Biochemist: The target is lipoate--protein ligase from Spirochaetales.

Target sequence: MMLQGVGKPSGCKLIRFTAVLEGQVIKEIQIRGDFFAIPEEVFEALEASLCGTSLDALEERFAQLARELDLALQGISGSGLAELVQTAYREGQTNNDTM

Starting minibinder: SNRVARFLRELEQGPSDEELIRASQEFFGGDPEIMALFREAERKGVSARKLAAFLGDFYRQFARKLKEAGQEENADEEELSEAMRALFEYFLNQ

The predicted pose of the binder on its target:
């Protein structure tokens, strides 16, 4: 299942994402936007490490990875990203249910 | 021309780690909060290589965002300083 969204969660800059899901489990995700993540190549490693994460665990897993990888972040948080992804997922399920 | 734009263009010349740190300190010399962060980095023994890598990554990302927005000559110095303060504080407290 392909999922995508764009928004400005509370305390965040604009975030846009694309994801491939199996059920509610992330198989692949790209996270872009007006936020800063330093070092940039380490953020790419964080994206890759989100594979296998359920949507319910996304907030905590993002925060854990950012800390473990020593990422400096401004304008993005695990809570903001998770809210954006979960909202897009619920909206996608609502649209599919009416088909 | 815009002071931030000139600074970012000068960095394209590929300064050494020490040159990048020195240029950063000169640019932010009027910002006591940022200068305090440079002193904190020294006090904590942060290597020139690690500090320069942080600074270079930040400036590269900031410059890229300006280019994508078509705002290379209209850079906001307060936006640069605000982002630097937040990211530098995070960098030092890890």
């Amino acid at each position: 299942m392909m999922l995508q969204g764009v928004g400005k969660p509370s305390g965040c800059k604009l975030i846009r994402f694309t994801a491939v899901l199996e059920g509610q489990v992330i198989k692949e995700i790209q996270i872009r936007g007006d936020f800063f993540a330093i070092p940039e190549e380490v953020f790419e490693a964080l994206e890759a490490s989100l594979c296998g994460t359920s949507l319910d665990a996304l907030e905590e897993r993002f925060a854990q990875l950012a800390r473990e990888l020593d990422l400096a972040l401004q304008g993005i948080s695990g809570s903001g990203l998770a809210e954006l992804v979960q909202t897009a997922y619920r909206e996608g399920q609502t649209n599919n249910d009416t088909m | 021309s815009n002071r931030v734009a000139r600074f970012l263009r000068e960095l394209e010349q590929g300064p050494s780690d020490e040159e990048l740190i020195r240029a950063s300190q000169e640019f932010f010399g009027g910002d006591p909060e940022i200068m305090a962060l440079f002193r904190e980095a020294e006090r904590k023994g942060v290597s020139a290589r690690k500090l320069a890598a942080f600074l270079g990554d930040f400036y590269r990302q900031f410059a890229r965002k300006l280019k994508e927005a078509g705002q290379e000559e209209n850079a906001d110095e307060e936006e640069l300083s605000e982002a630097m303060r937040a990211l530098f504080e995070y960098f030092l407290n890890q």

Every structure and binding effect we discuss is computed, not measured.

What happens on changing the binder's alanine 83 to isoleucine?

Structural biologist: It ranks better and becomes the incumbent, the design that receives further edits. On helix 5, Ala83 only grazes target Phe36 and Gln74, while isoleucine rests against both, probably filling spare room. Binder Tyr90 also gains contact with target Leu73 but loses its hydrogen bond to the Leu71 backbone.

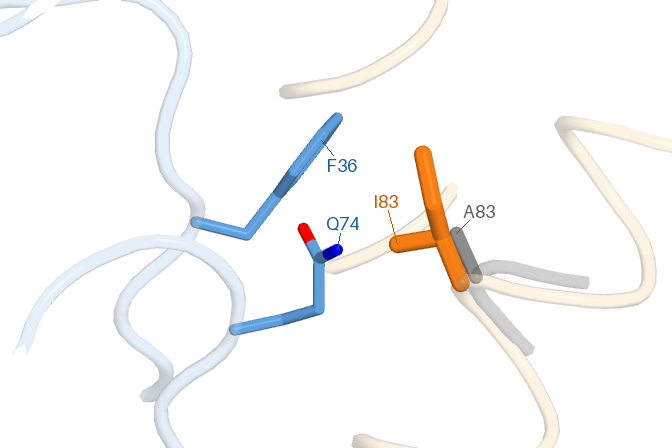
Alanine 83 to isoleucine, with the old side chain gray, the new one orange, and target Phe36 and Gln74 blue. Here and below, any dashes link polar atoms that lie close in one sampled model; the description keeps to bonds found in a majority of the models.

Biochemist: What about glutamine 61 to leucine with tyrosine 90 to isoleucine?

Structural biologist: The ranking is about level, so the incumbent stays. On helix 4, Leu61 still meets target Phe36 but cannot make glutamine's hydrogen bond to the Ala37 backbone. Ile90 keeps target Ala72 and loses Leu73, and binder Asp57 loses its bond to the target's Glu40 backbone. The contacts don't explain why this costs so little.

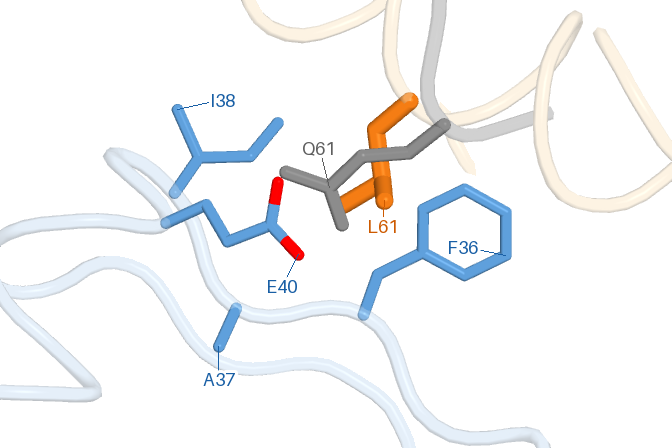
Glutamine 61 to leucine, beside target Phe36, Ala37, Ile38 and Glu40.

Biochemist: And aspartate 57 to lysine?

Structural biologist: That is expected to hurt. Asp57, on helix 4, lies near the target's similarly charged Glu40 and Glu41. Lysine forms a salt bridge with Glu41 but gives up the hydrogen bond to the Glu40 backbone, which may matter more than matching charges.

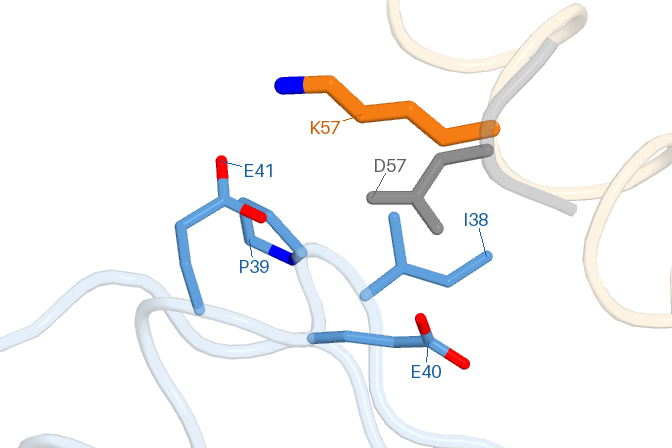
Aspartate 57 to lysine, near target Ile38, Pro39, Glu40 and Glu41.

Biochemist: How does leucine 80 to phenylalanine fare with alanine 86 to isoleucine?

Structural biologist: It is a predicted gain, and both helix 5 edits enter the incumbent. Ile86 lies against target Gln74, which alanine hardly reaches, while position 80 has no lasting target contact either way. The added surface at 86 is a plausible cause, though neither edit is isolated.

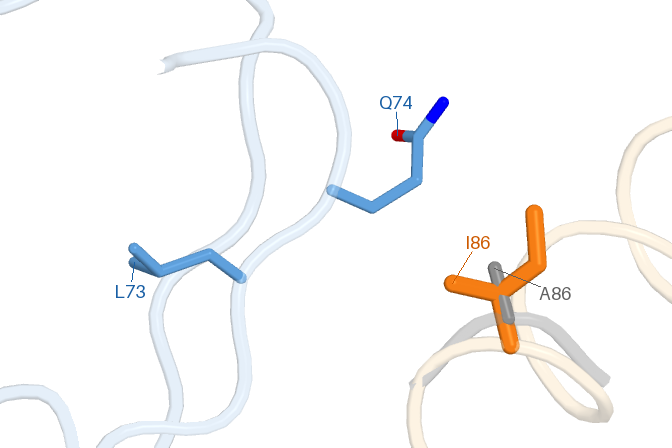
Alanine 86 to isoleucine, with target Leu73 and Gln74.

Biochemist: What does glutamine 61 to histidine do?

Structural biologist: It ranks far worse. Histidine stays against target Phe36, but the bond to the Ala37 backbone disappears, as does binder Asp57's bond to target Glu40. The variant containing Leu61 loses these too and holds level, so they cannot be the whole explanation.

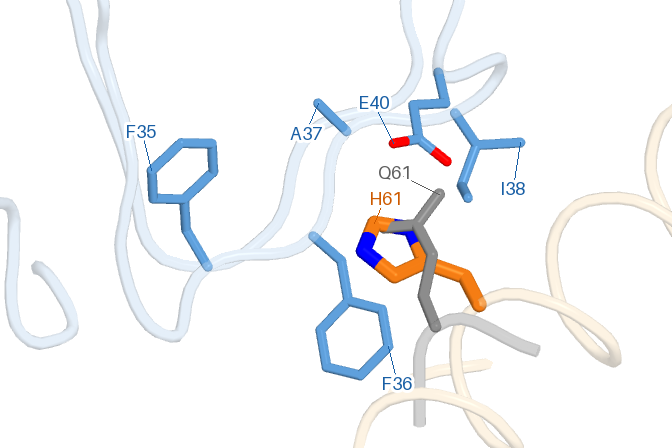
Glutamine 61 to histidine, near target Phe36, Ala37 and Glu40.

Biochemist: And glutamine 61 to methionine?

Structural biologist: A large predicted loss. Methionine spreads across target Phe36, Ala37 and Ile38, yet the same backbone bonds vanish. Extra nonpolar contact apparently does not replace glutamine's particular fit.

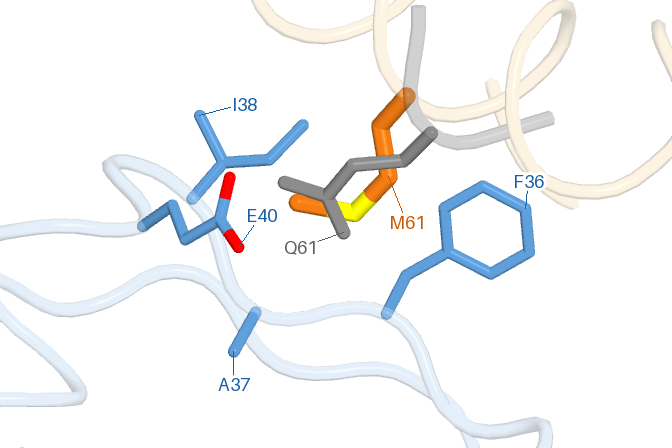
Glutamine 61 to methionine, with target Phe36, Ala37, Ile38 and Glu40.

Biochemist: What about leucine 87 to phenylalanine?

Structural biologist: It is expected to hurt badly. Leu87, on helix 5, nestles among target Phe36, Ala72, Leu73 and Gln74. With phenylalanine, the binder cannot be placed reliably, so its new contacts are unknown. The ring may be too bulky for that space.

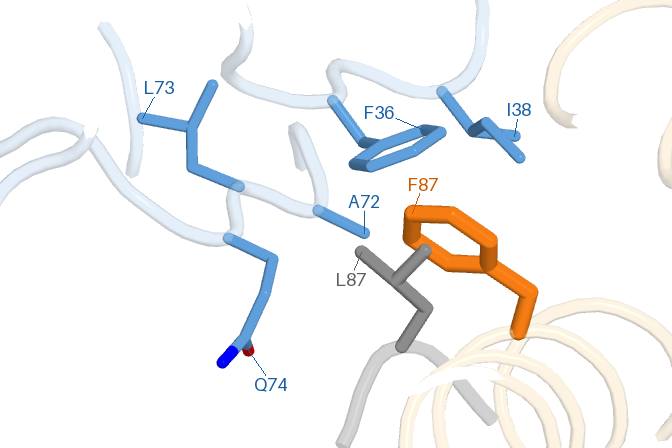
Leucine 87 to phenylalanine, among target Phe36, Ala72, Leu73 and Gln74.

Biochemist: Suppose we change serine 24 to alanine and isoleucine 83 to threonine?

Structural biologist: That variant ranks worse. Position 24, on helix 2, makes no persistent target contact with either residue, and Thr83 meets target Phe36 and Gln74 as isoleucine does. The contacts reveal neither the cause nor the edit responsible.

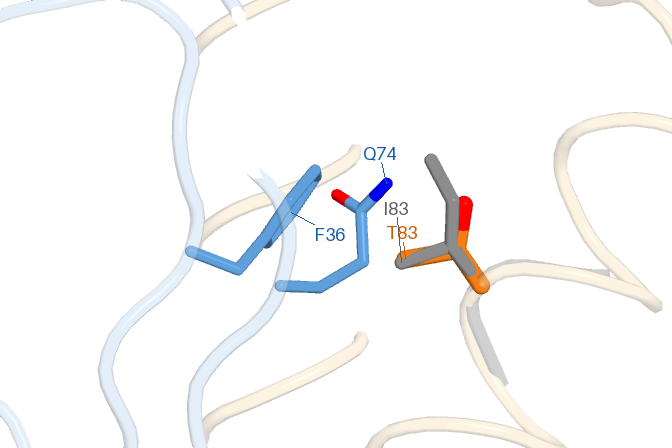
Isoleucine 83 to threonine, beside target Phe36 and Gln74.

Biochemist: How about aspartate 57 to histidine with lysine 65 to arginine?

Structural biologist: The predicted loss is large. Lys65, on helix 4, hydrogen-bonds to the target backbone at Gly33 and Phe35. Arginine loses those bonds and sits near the target's positive Lys13. His57 adds contact with target Pro39 but drops the Glu40 backbone bond. Either edit could be responsible.

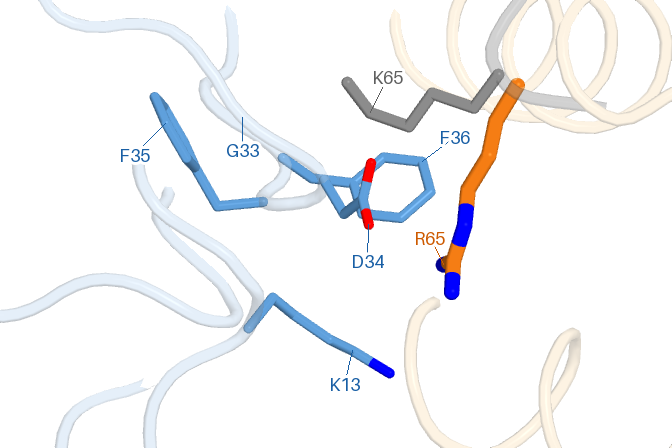
Lysine 65 to arginine, near target Lys13, Gly33, Phe35 and Phe36.

Biochemist: And phenylalanine 58 to tryptophan with arginine 60 to histidine?

Structural biologist: This helix 4 pair ranks far worse. Phe58 touches target Phe36 and Ile38, whereas tryptophan retains only Ile38. His60 loses arginine's marginal contact with target Glu40. Separating the aromatic rings of binder and target may be the greater cost, but the edits come together.

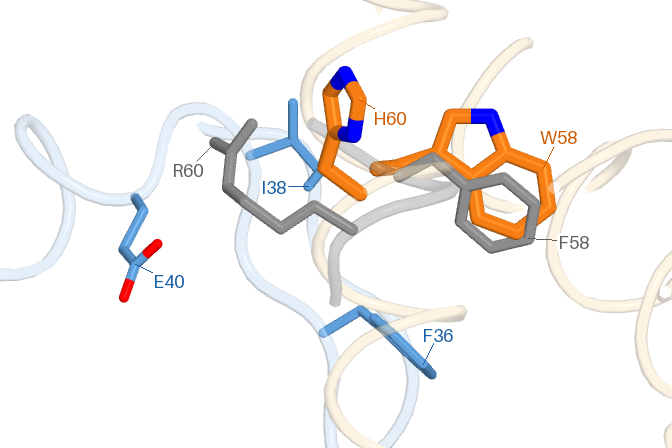
Phenylalanine 58 to tryptophan and arginine 60 to histidine, with target Phe36, Ile38 and Glu40.

Biochemist: What comes of leucine 87 to aspartate plus glutamine 94 to phenylalanine?

Structural biologist: They are expected to hurt greatly, and the modelled complex is too uncertain to read. Aspartate would put a charge in leucine's largely nonpolar seat. Phenylalanine's side chain could not reproduce the hydrogen bond from Gln94, at the binder's tip, to the target's Asp70 backbone.

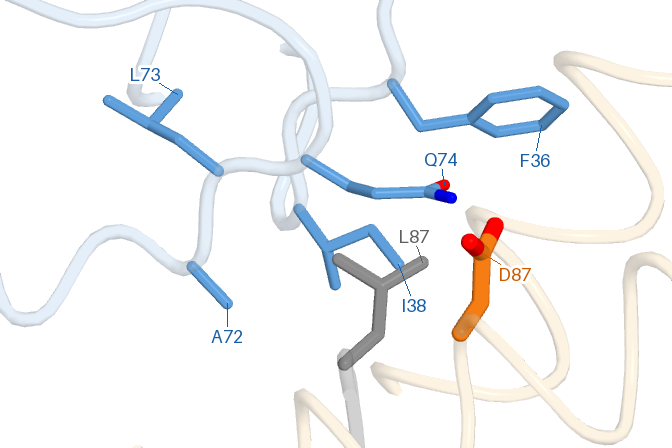
Leucine 87 to aspartate, among target Phe36, Ala72, Leu73 and Gln74.

Biochemist: And leucine 87 to phenylalanine with glutamine 94 to glutamate?

Structural biologist: Another large predicted loss, again without a trustworthy arrangement. Phe87 is heavily penalized alone, so it may suffice here. Glutamate might also repel target Asp70, but that is conjecture.

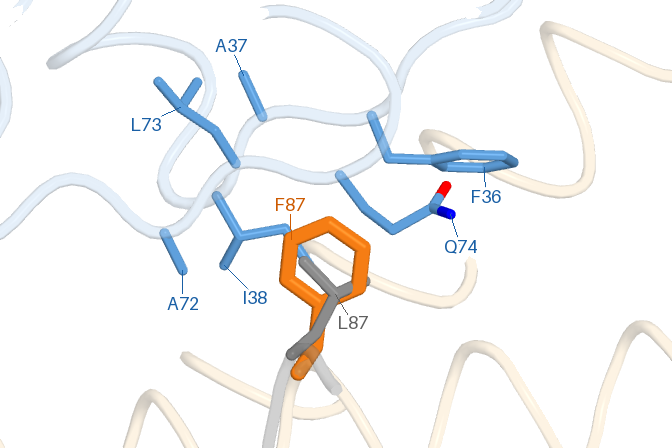
Leucine 87 to phenylalanine, near target Phe36, Ile38, Ala72 and Gln74.

Biochemist: What about aspartate 57 to serine with isoleucine 83 to threonine?

Structural biologist: Together they rank far worse. Ser57 still touches target Ile38 and removes the like-charge pairing, but lacks the Glu40 backbone bond. Thr83 preserves isoleucine's partners. This fits a useful role for aspartate's bond without isolating it.

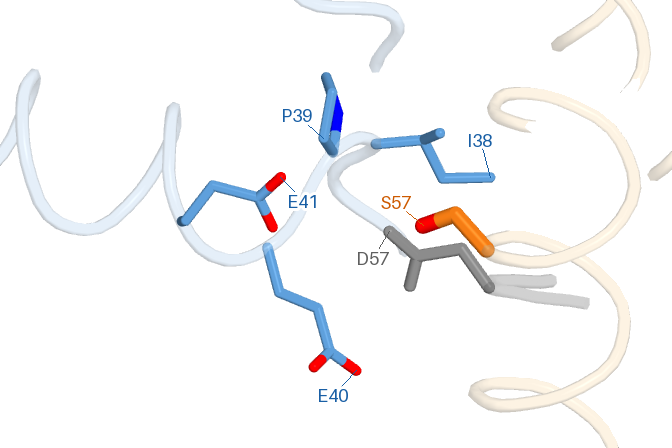
Aspartate 57 to serine, beside target Ile38, Pro39, Glu40 and Glu41.

Biochemist: How do aspartate 57 to tyrosine and leucine 87 to tyrosine fare?

Structural biologist: They rank far worse than the incumbent. No dependable placement emerges, so contacts cannot be compared. Crowding at 87 would fit the phenylalanine result, though removing Asp57 could contribute.

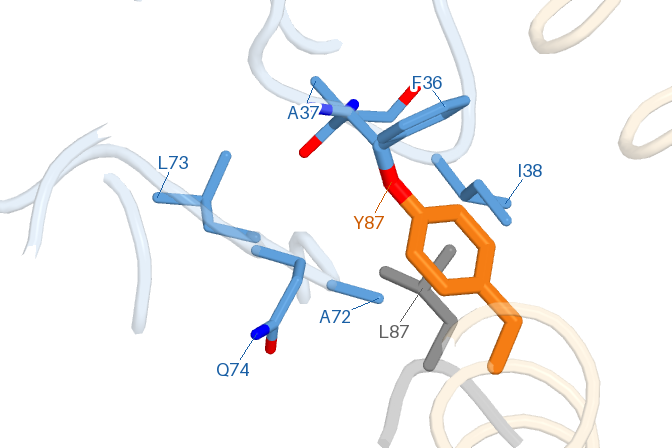
Leucine 87 to tyrosine, among target Phe36, Ala72, Leu73 and Gln74.

Biochemist: And phenylalanine 58 to leucine with phenylalanine 91 to threonine?

Structural biologist: That brings a steep predicted loss. Leu58 keeps target Ile38 but loses Phe36, as tryptophan does. Position 91, on helix 5, only brushes target Ala72 before and after. Binder Ile83 loses target Gln74, while binder Tyr90 regains its bond to target Leu71. Lost contact with Phe36 is again a suspect.

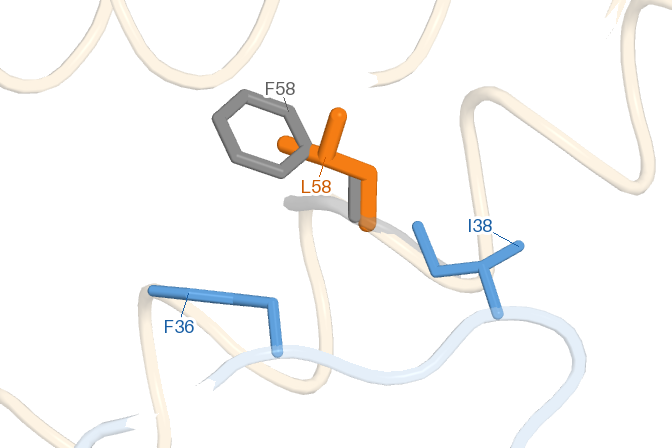
Phenylalanine 58 to leucine, with target Phe36 and Ile38.

Biochemist: What about phenylalanine 54 to tyrosine with lysine 65 to arginine?

Structural biologist: The pair is expected to hurt severely. Either ring at 54, on helix 4, leans on target Ile38. Arg65 keeps the backbone bond to target Phe35 but loses Gly33. Lysine's compact tip may suit that loop better, although tyrosine's hydroxyl could also be at fault.

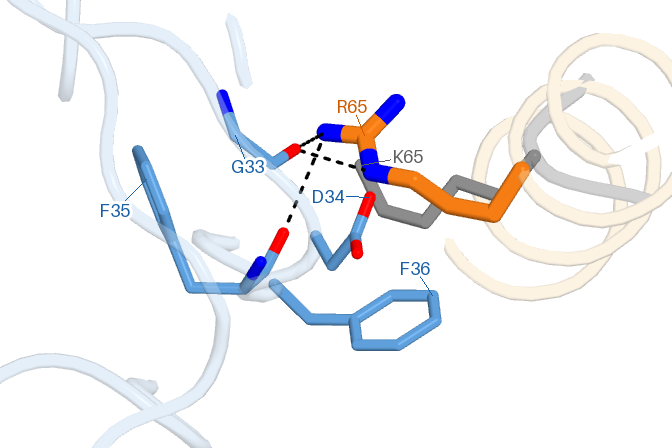
Lysine 65 to arginine, beside target Gly33, Asp34, Phe35 and Phe36.

Biochemist: And isoleucine 83 to threonine with tyrosine 90 to glutamine?

Structural biologist: These are expected to help, and both join the incumbent. Thr83 retains target Phe36 and Gln74. Gln90 stays against target Ala72 and replaces tyrosine's contact with Leu73 by a hydrogen bond to that strand's backbone. Since the other Thr83 variants rank worse, this bond is a plausible source of the gain, but Gln90 never appears alone.

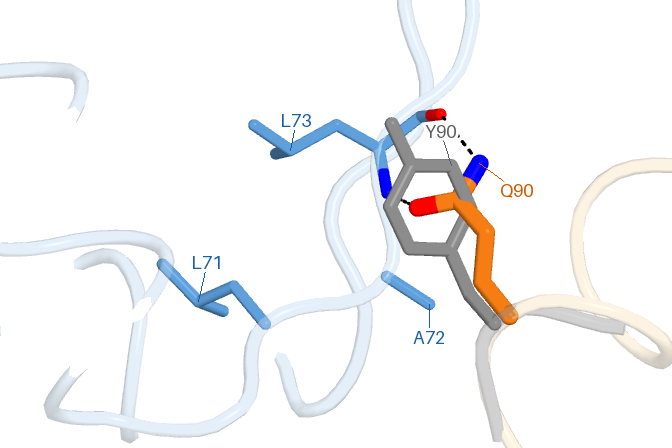
Tyrosine 90 to glutamine, near target Leu71, Ala72 and Leu73.

Biochemist: What follows from phenylalanine 88 to leucine with glutamate 89 to arginine?

Structural biologist: The ranking is essentially unchanged, and the incumbent stands. Neither helix 5 position engages the target consistently before or after, which probably explains the indifference.

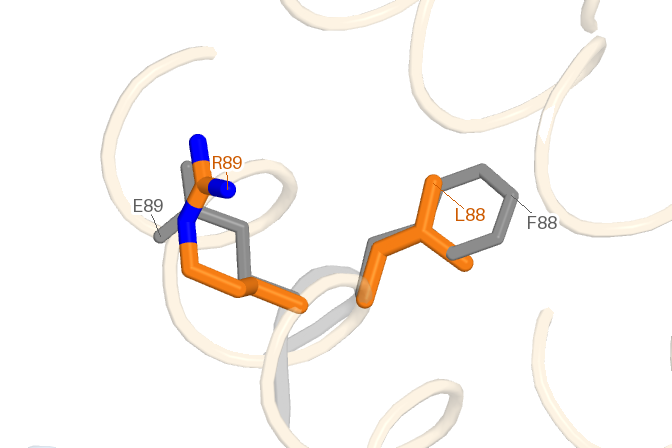
Phenylalanine 88 to leucine and glutamate 89 to arginine, with no target residue near enough to draw.

Biochemist: And phenylalanine 54 to tryptophan with glutamine 94 to histidine?

Structural biologist: A predicted loss. Trp54 still meets target Ile38, and His94 touches target Asp70 without glutamine's backbone bond. Binder Phe58 and Thr83 also lose target Phe36 and Gln74, respectively. The missing bond or a shift caused by the bigger ring could account for it.

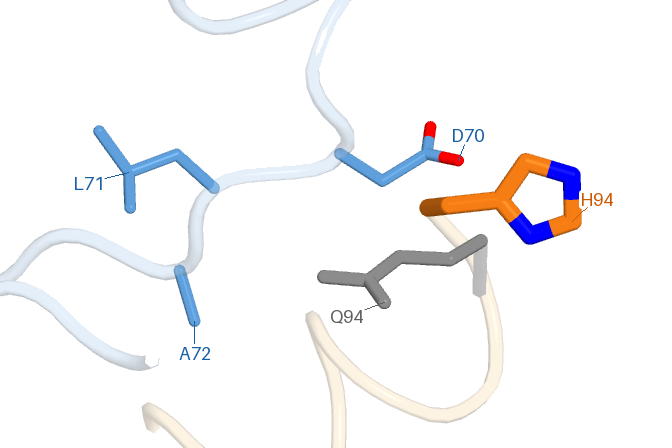
Glutamine 94 to histidine, beside target Asp70, Leu71 and Ala72.

Biochemist: Which design comes out best overall?

Structural biologist: The incumbent carrying Phe80, Thr83, Ile86 and Gln90. It ranks far better than the start, and its interface is predicted with confidence.

Final sequence: SNRVARFLRELEQGPSDEELIRASQEFFGGDPEIMALFREAERKGVSARKLAAFLGDFYRQFARKLKEAGQEENADEEEFSETMRILFEQFLNQ

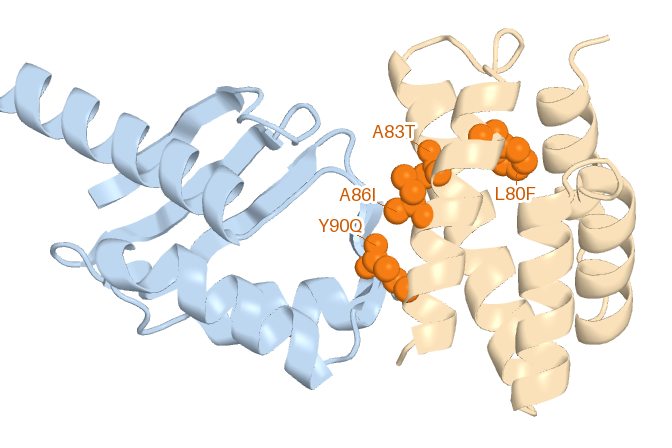
The whole final complex, with the target pale blue, the binder pale orange, and side chains that differ from the start as orange spheres.

Biochemist: So what does this target want from a binder?

Structural biologist: The predictions favor close-fitting side chains over its strands. On binder helix 4, Phe54, Phe58 and Phe62 cover the target's Phe36 and Ile38 patch. On helix 5, Leu87 fits between target Phe36 and the strand from Ala72 to Gln74, while branched residues at 83 and 86 reach Gln74.

They also favor polar side chains that bond to the target's backbone: binder Asp57 to Glu40, Gln61 to Ala37, Lys65 to Gly33 and Phe35, Gln90 to Leu73, and Gln94 to Asp70. Binder Arg64 and Glu79 add salt bridges to target Glu40 and Lys13, though no variant probes them.

Single edits argue against phenylalanine at 87, histidine or methionine at 61, and lysine at 57, despite its acidic neighbors on the target. With less certainty, paired edits argue against aspartate or tyrosine at 87, arginine at 65, larger rings at 54, and replacing Phe58 or Gln94.